# Designing a helical minibinder against a Caldivirga sterol-binding domain protein

The site on this Caldivirga sterol-binding domain protein posed a familiar chemical problem: covering a largely hydrophobic, helical surface without stranding the hydroxyls and charges scattered around it. The starting binder, 81 residues long, presented its second and third helices to that surface. Nothing here was measured; all structures and outcomes were computed.

Target sequence: MDLRYLSMSTSNDPYALIEAKVKEAEKLLSNVKGVKVFQFKGNDYEPFYVMVNNGSLTINKGIHSNPTLTIQVSGDVLAKLLNGQMDPVQAYLSGLIRLSGDLMEAMTLVSLITH

Starting binder: MSEEVIEELIEKIDRETKLFEEYKERIKKSENPRAVLREFGKILLEIINKMPDSKGRSILSELALVYYLFLYQVVKERERQ

A model of the two together, with the target as the first chain:
Amino acid sequence: MDLRYLSMSTSNDPYALIEAKVKEAEKLLSNVKGVKVFQFKGNDYEPFYVMVNNGSLTINKGIHSNPTLTIQVSGDVLAKLLNGQMDPVQAYLSGLIRLSGDLMEAMTLVSLITH
Amino acid sequence: MSEEVIEELIEKIDRETKLFEEYKERIKKSENPRAVLREFGKILLEIINKMPDSKGRSILSELALVYYLFLYQVVKERERQ
Repeated sequence: MDLRYLSMSTSNDPYALIEAKVKEAEKLLSNVKGVKVFQFKGNDYEPFYVMVNNGSLTINKGIHSNPTLTIQVSGDVLAKLLNGQMDPVQAYLSGLIRLSGDLMEAMTLVSLITH
Repeated sequence: MSEEVIEELIEKIDRETKLFEEYKERIKKSENPRAVLREFGKILLEIINKMPDSKGRSILSELALVYYLFLYQVVKERERQ
């Protein structure tokens, strides 16, 4: 299978990009206590959420009724951020990434994604 | 927000800022800058978690996020070299 083809497909798919990043950090998830729900929303993809339950991870399509943190970001911006093609400080400060809910959990999420 | 909460918040902002400057230098010199960044993130979460006031935690969290993301860029620069 041509990895360039797969990379082009998954580099634009926010669900696949986030799933890959959080699964890479699975060993670190044992230190995450309680239930955390990270809701992703954007104008160019189906919403999805990552649920961490005492270190156990699931990822689901849809909108959770009570997310801990909601991340509003377009799929194009998310792909650029995760592929290292955009400065995340600039993206956050300019409003391309919008967070609502428990902002302490933004630190939890970003630590998992950038481990 | 009470005067006591405000004083605690200012102290913790100062702690986050001093920690940021320390870890910036450690990342530049480290053989494993990614591990230093993970340690930085862990300590930031510990500081935030000790703030009892929810507005205070939100303020500390946003500052910590900006500091963390800045040092992540420093790590990425080191990894290219």

A script chose the edits, and each candidate was compared with the parent sequence, the best design up to that point. Below, residues numbered 81 or higher belong to the target, and lower numbers to the binder.

## Candidate 1: E62Y

E62Y was predicted to impair binding severely. The binder's Glu62 had rested against the target's Tyr92 and hydrogen-bonded to it, whereas the tyrosine version could not be placed reliably. A bulky ring may have been a poor substitute for that carboxylate.

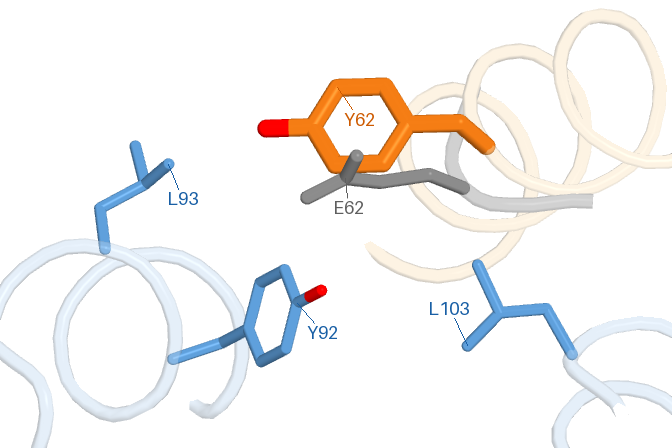
E62Y near the target's Tyr92, Leu93 and Leu103, with the old side chain gray, the new one orange and target residues blue. These views use one predicted model apiece and draw its polar contacts as dashes; a bond that most other predictions lack is treated as absent in the text.

## Candidate 2: R34H and L45K

As modelled, R34H with L45K may have made the binder less potent at binding the target. Arg34 had hydrogen-bonded to the backbone of the target's Thr114 and His115, but the shorter histidine held no lasting contact. Lys45 kept leucine's contact with Met107, reached Met104 and hydrogen-bonded to Thr108. The loss at position 34 plausibly outweighed those gains.

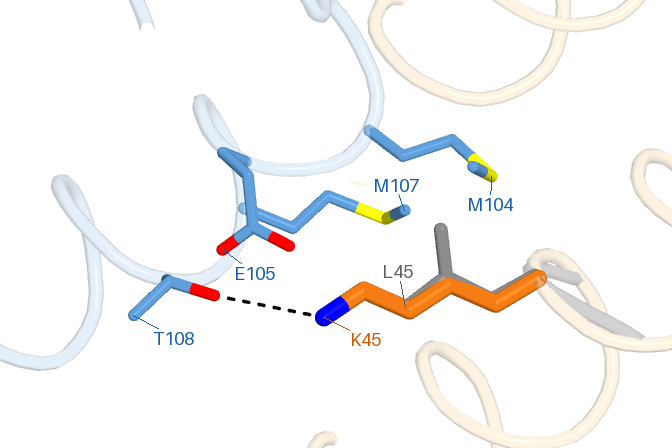
L45K near the target's Met104, Met107 and Thr108, with the old binder overlaid on the new pose.

## Candidate 3: R34H, G41A and L44M

R34H, G41A and L44M together likely left the binder neither tighter nor looser, by prediction. His34 only grazed the target's Thr114, Ala41 brushed Met107 and Ser111, and Met44 lay against Met107 as leucine had. The contacts did not explain why losing arginine's hydrogen bonds was tolerated, and the parent stayed.

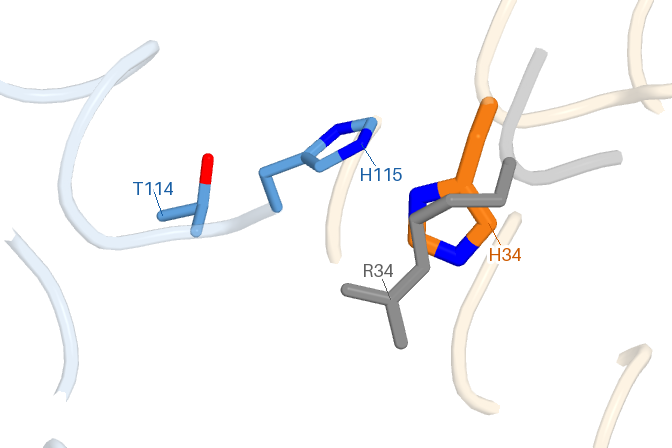
R34H beside the target's Thr114 and His115.

## Candidate 4: R34H and L65F

R34H plus L65F was expected to lower affinity sharply, and no dependable binding arrangement emerged. Leu65 had sat among the target's Tyr92, Met107 and Val110. Phenylalanine could have crowded that space, but the simultaneous loss of Arg34 prevented a separate verdict.

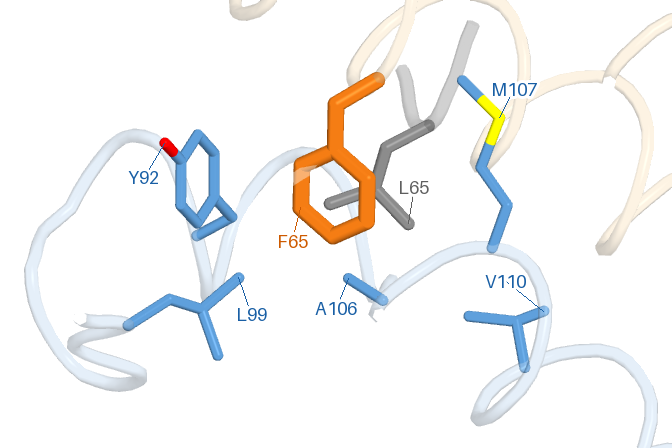
L65F among the target's Tyr92, Leu99, Ala106, Met107 and Val110.

## Candidate 5: L19A, I48V and K76R

With L19A, I48V and K76R, predicted affinity decreased. Position 19 stayed off the interface, Val48 still touched the target's Met104, and Arg76 added a hydrogen bond to the backbone of Leu81. Elsewhere, Arg38 left His115 and Tyr68 lost its packing against Thr114. Trimming two hydrophobic side chains may have weakened the binder's own packing.

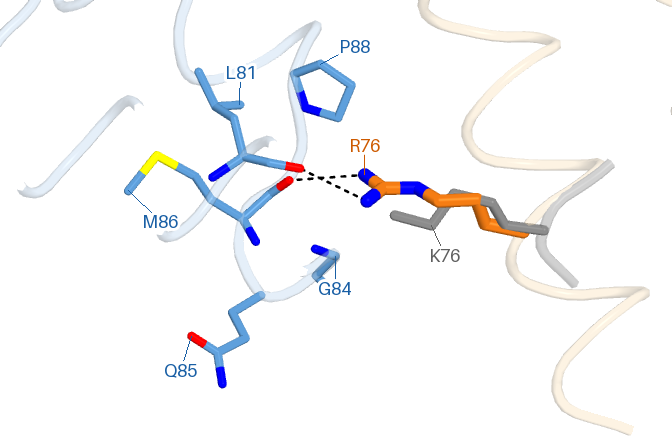
K76R near the target's Leu81, Gly84 and Met86.

## Candidate 6: R34H

R34H alone was predicted to impair binding greatly, leaving no trustworthy model of the complex. Histidine presumably lacked the reach to replace arginine's hydrogen bonds at the target's C-terminal end. Candidate 3 had tolerated the same edit, however, so the penalty seemed to depend on the accompanying residues.

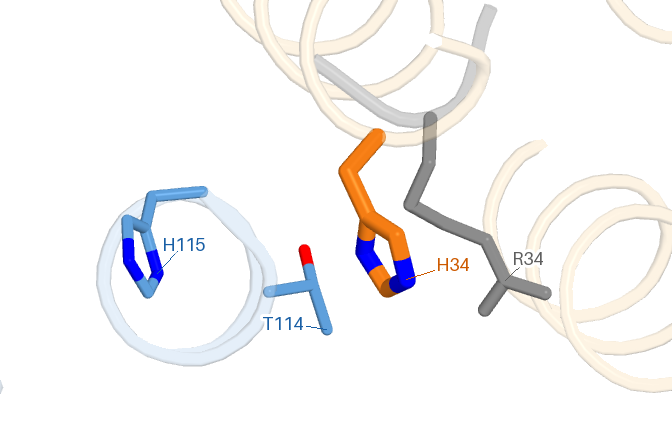
R34H next to the target's Thr114 and His115.

## Candidate 7: G41A, L44E and L69S

G41A, L44E and L69S rendered the binder far less potent in the predictions, and its position on the target became uncertain. Leu44 had covered the target's Met107, and Leu69 its Pro88. A charge and a small hydroxyl were plausibly poor partners for those nonpolar side chains, though neither was tested alone.

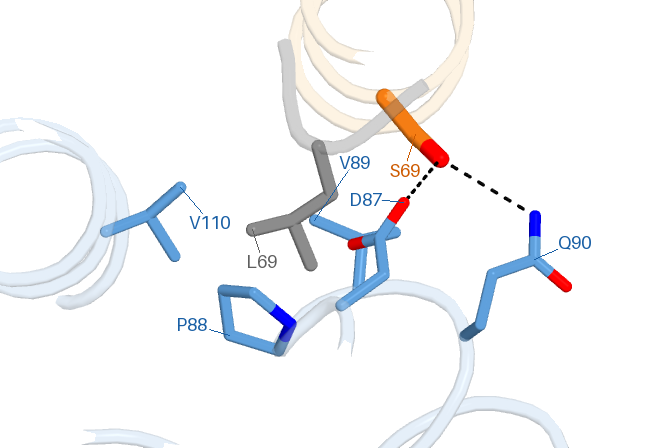
L69S near the target's Asp87, Pro88, Val89 and Val110.

## Candidate 8: L69R and Y72L

L69R with Y72L was predicted to make a much looser binder, with no convincing placement. Leu69 and Tyr72 had contacted the target's Pro88 and Thr114, respectively. Burying arginine's charge beside proline could have been costly, but this pair could not establish that.

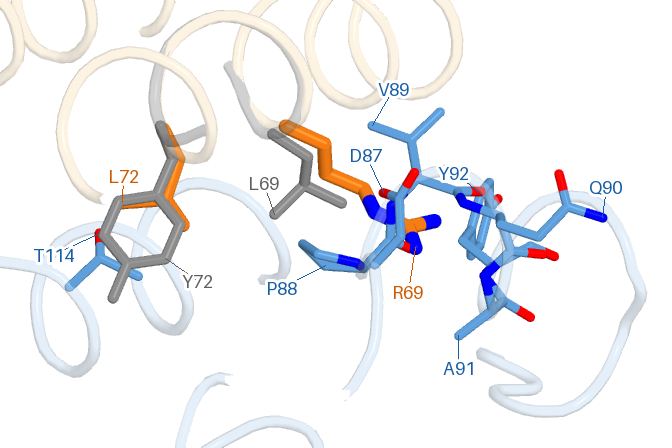
L69R and Y72L near the target's Pro88, Val89 and Thr114, with the variant overlaid on the earlier pose.

## Candidate 9: L44M, L45K and K76R

L44M, L45K and K76R were together expected to raise affinity, and all three entered the parent sequence. Met44 touched the target's Met107 more lightly than leucine had, while the previously unengaged position 76 now met Gly84. Lys45 kept the Met107 contact and hydrogen-bonded to Thr108. Lysine's greasy stem and polar tip seemed suited to this boundary, although the credit belonged to the set.

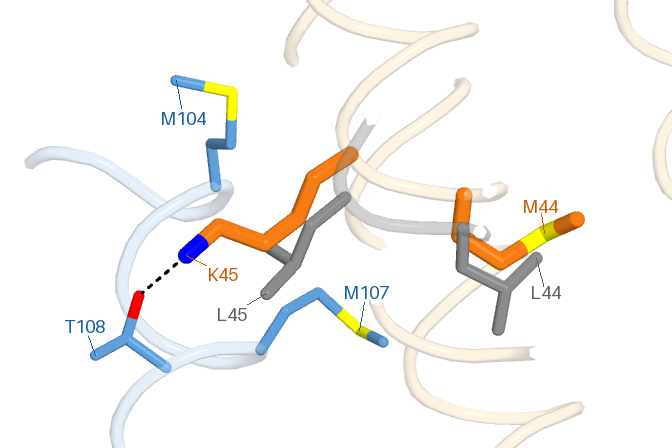
L45K and L44M beside the target's Met104, Met107 and Thr108.

## Candidate 10: L69I and Y72L

With L69I and Y72L, computed affinity fell steeply. Ile69 added the target's Val89 to its Pro88 contact, and Leu72 touched Val110 as well as Thr114. Meanwhile, Ser61 lost its hydrogen bond to the Met104 backbone, and Tyr68 switched its bond from Thr114 to Ser111. Extra contacts at the edited positions did not guarantee a better fit.

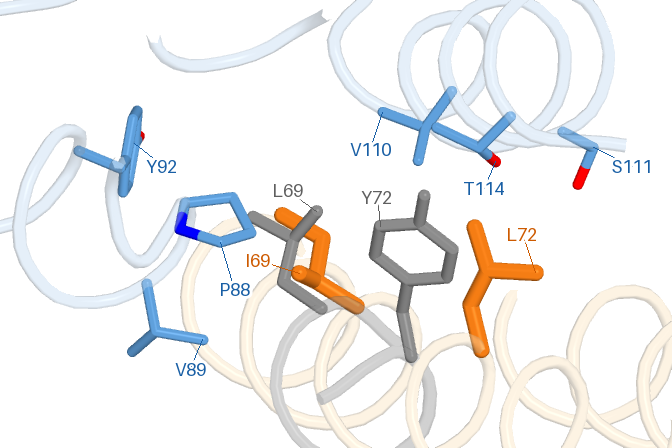
L69I and Y72L facing the target's Pro88, Val89, Val110 and Thr114.

## Candidate 11: R38T, N49Q and L69I

R38T, N49Q and L69I were predicted to weaken binding badly. Position 38 had no stable contact before or after, Gln49 stayed on the target's Met104, and Ile69 again touched Pro88 and Val89. Hydrogen bonds from Lys45, Ser61 and Glu62 disappeared. Isoleucine, which branches close to the backbone, may have shifted how the helix sat.

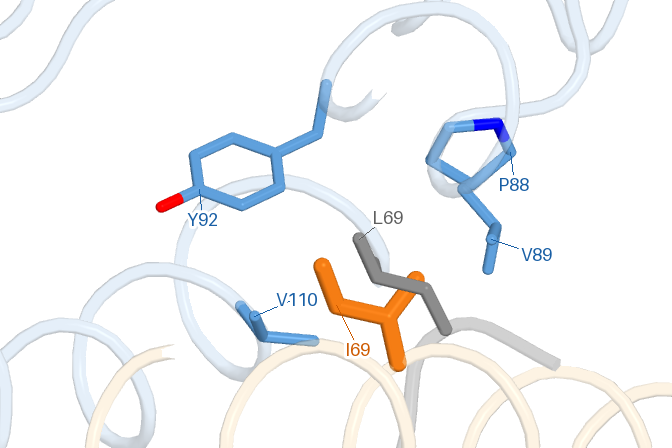
L69I near the target's Pro88, Val89, Tyr92 and Val110.

## Candidate 12: E62N

As modelled, E62N may have rendered the binder less potent. Asparagine kept the hydrogen bond to the target's Tyr92 but no longer lay against it, and Ser61 and Tyr68 lost hydrogen bonds. Since tyrosine had also fared poorly here, glutamate's particular reach or charge seemed to matter.

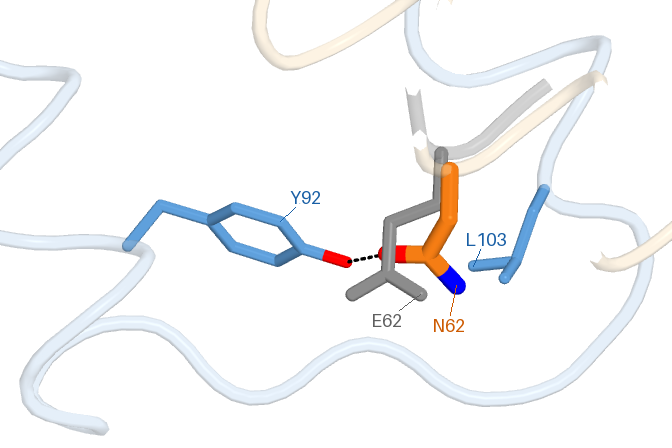
E62N beside the target's Tyr92 and Leu103.

## Candidate 13: K45P, F70W and Y72E

K45P, F70W and Y72E were predicted to make a looser binder. Pro45 touched the target's Met104 but gave up lysine's contacts with Met107 and Thr108. Trp70 only skimmed Val89, as phenylalanine had, and Glu72 stayed on Thr114. Proline could also have distorted helix 2, though its share of the loss was unresolved.

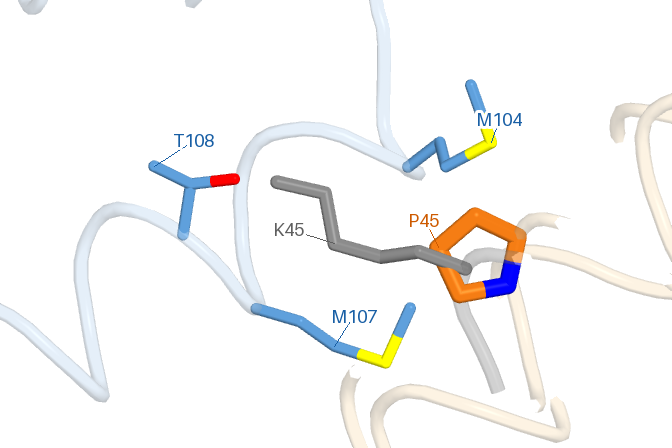
K45P near the target's Met104, Met107 and Thr108.

## Candidate 14: Y72L

Y72L alone was expected to raise affinity, and it was carried forward. Leucine kept the contact with the target's Thr114. Met44 settled onto Met107, and Lys45 and Ser61 onto Met104, although Tyr68 lost its hydrogen bond to Thr114. The smaller side chain may have let the helices seat better. This result also implicated L69I in the decline of candidate 10, which differed only by that edit.

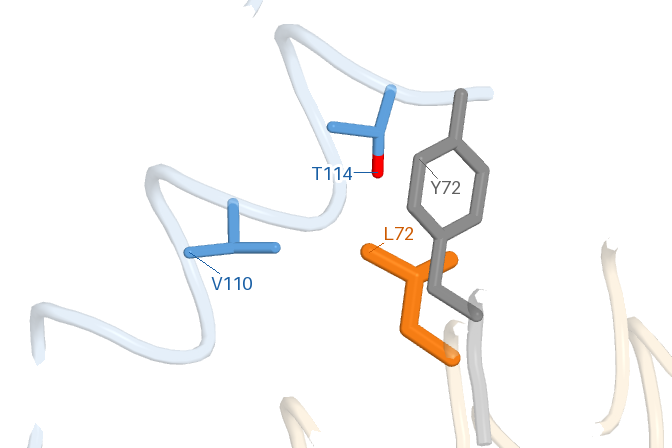
Y72L beside the target's Val110 and Thr114.

## Candidate 15: M44V and A64Y

With M44V and A64Y, predicted affinity decreased. Val44 still contacted the target's Met107, but Tyr64 only brushed Met104 and Met107, where alanine had fitted against the latter. Asn49 and Ser61 both came off Met104, suggesting that the large ring may have propped the surfaces apart.

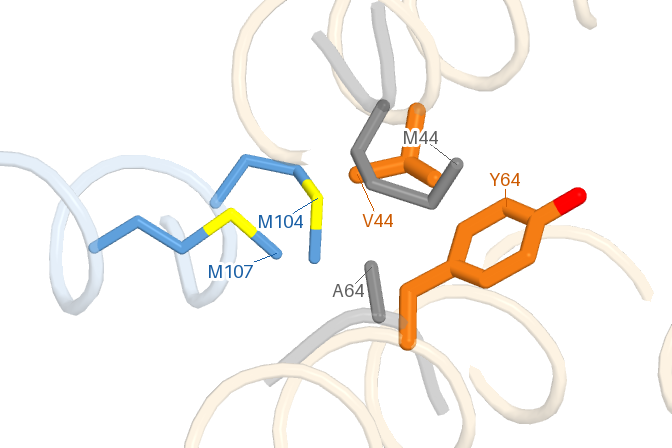
M44V and A64Y near the target's Met104 and Met107.

## Candidate 16: G41A and Q73R

G41A with Q73R was predicted to improve binding, and both joined the parent sequence. Alanine's methyl group rested on the target's Met107, which glycine had hardly reached. Arg73 traded glutamine's Pro88 contact for a salt bridge with Asp87, and Leu69 gained Tyr92. Filling a small gap and pairing a charge were both plausible contributors.

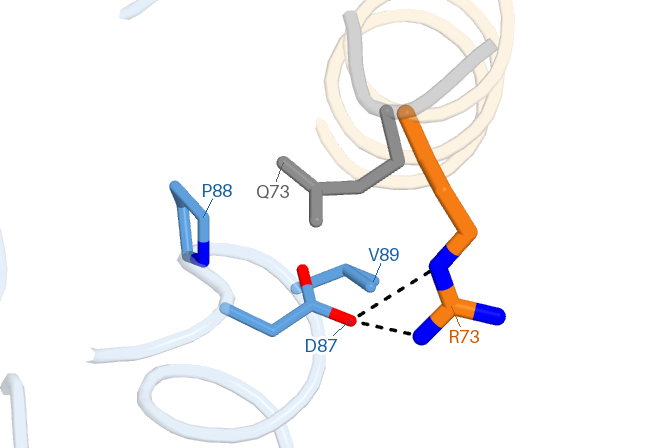
Q73R near the target's Asp87, Pro88 and Val89.

## Candidate 17: A41L and L69P

A41L with L69P rendered the binder much less potent in the predictions, and no credible complex resulted. Ala41 had fitted against the target's Met107, while Leu69 had spanned Pro88, Val89, Tyr92 and Val110. Leucine might have overfilled the first spot, and proline might have stripped the second while kinking helix 3.

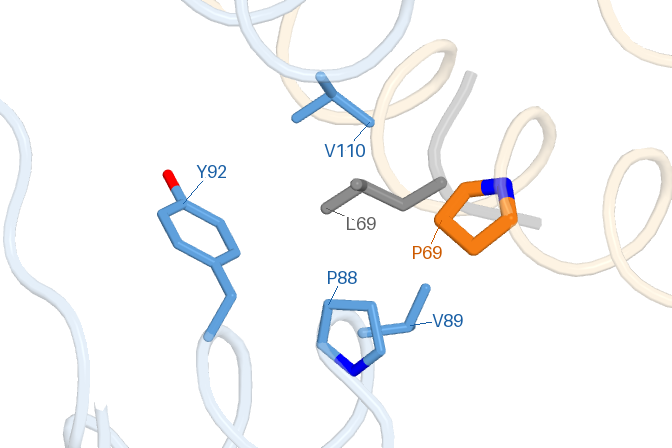
L69P among the target's Pro88, Val89, Tyr92 and Val110.

## The final design and what the target wanted

Candidate 16 was the best overall, carrying G41A, L44M, L45K, Y72L, Q73R and K76R. It was predicted to bind far better than the start, with a confidently modelled interface.

Final binder: MSEEVIEELIEKIDRETKLFEEYKERIKKSENPRAVLREFAKIMKEIINKMPDSKGRSILSELALVYYLFLLRVVRERERQ

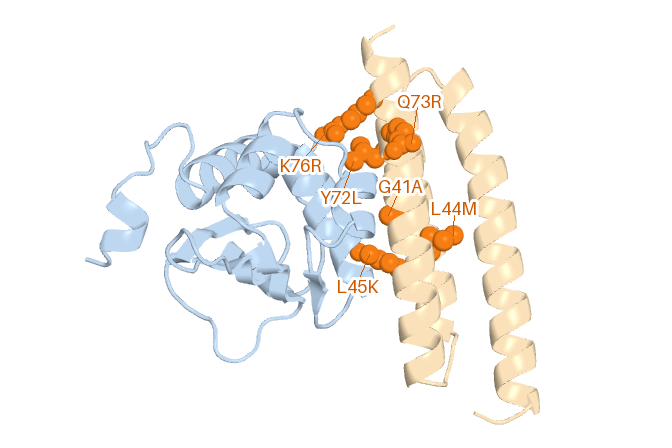
The final complex, with the target pale blue, the binder pale orange and side chains changed from the start as orange spheres.

The predictions favored close hydrophobic cover. The binder's small Ala41 and Ala64, with Met44 and Tyr68, surrounded the target's Met107, while Ile48, Asn49 and Ser61 met Met104. Leu65 and Val66 lay against Tyr92, Leu69 covered the Pro88 patch, and Leu72 was preferred to tyrosine at Thr114.

Around that core, they favored long, charged side chains: Arg34 for the target's Thr114 backbone, Lys45 for Thr108 and a salt bridge with Glu105, Glu62 for Tyr92, and Arg73 for Asp87. Arg76 was inherited but held no steady final contact.

The clearest things to avoid were tyrosine or asparagine at binder position 62, histidine at 34 in most backgrounds, and replacing Leu69, even with isoleucine. Bulky residues at 41, 64 or 65, a charge at 44 and prolines within the helices also looked unfavorable, though they were only tried in combinations.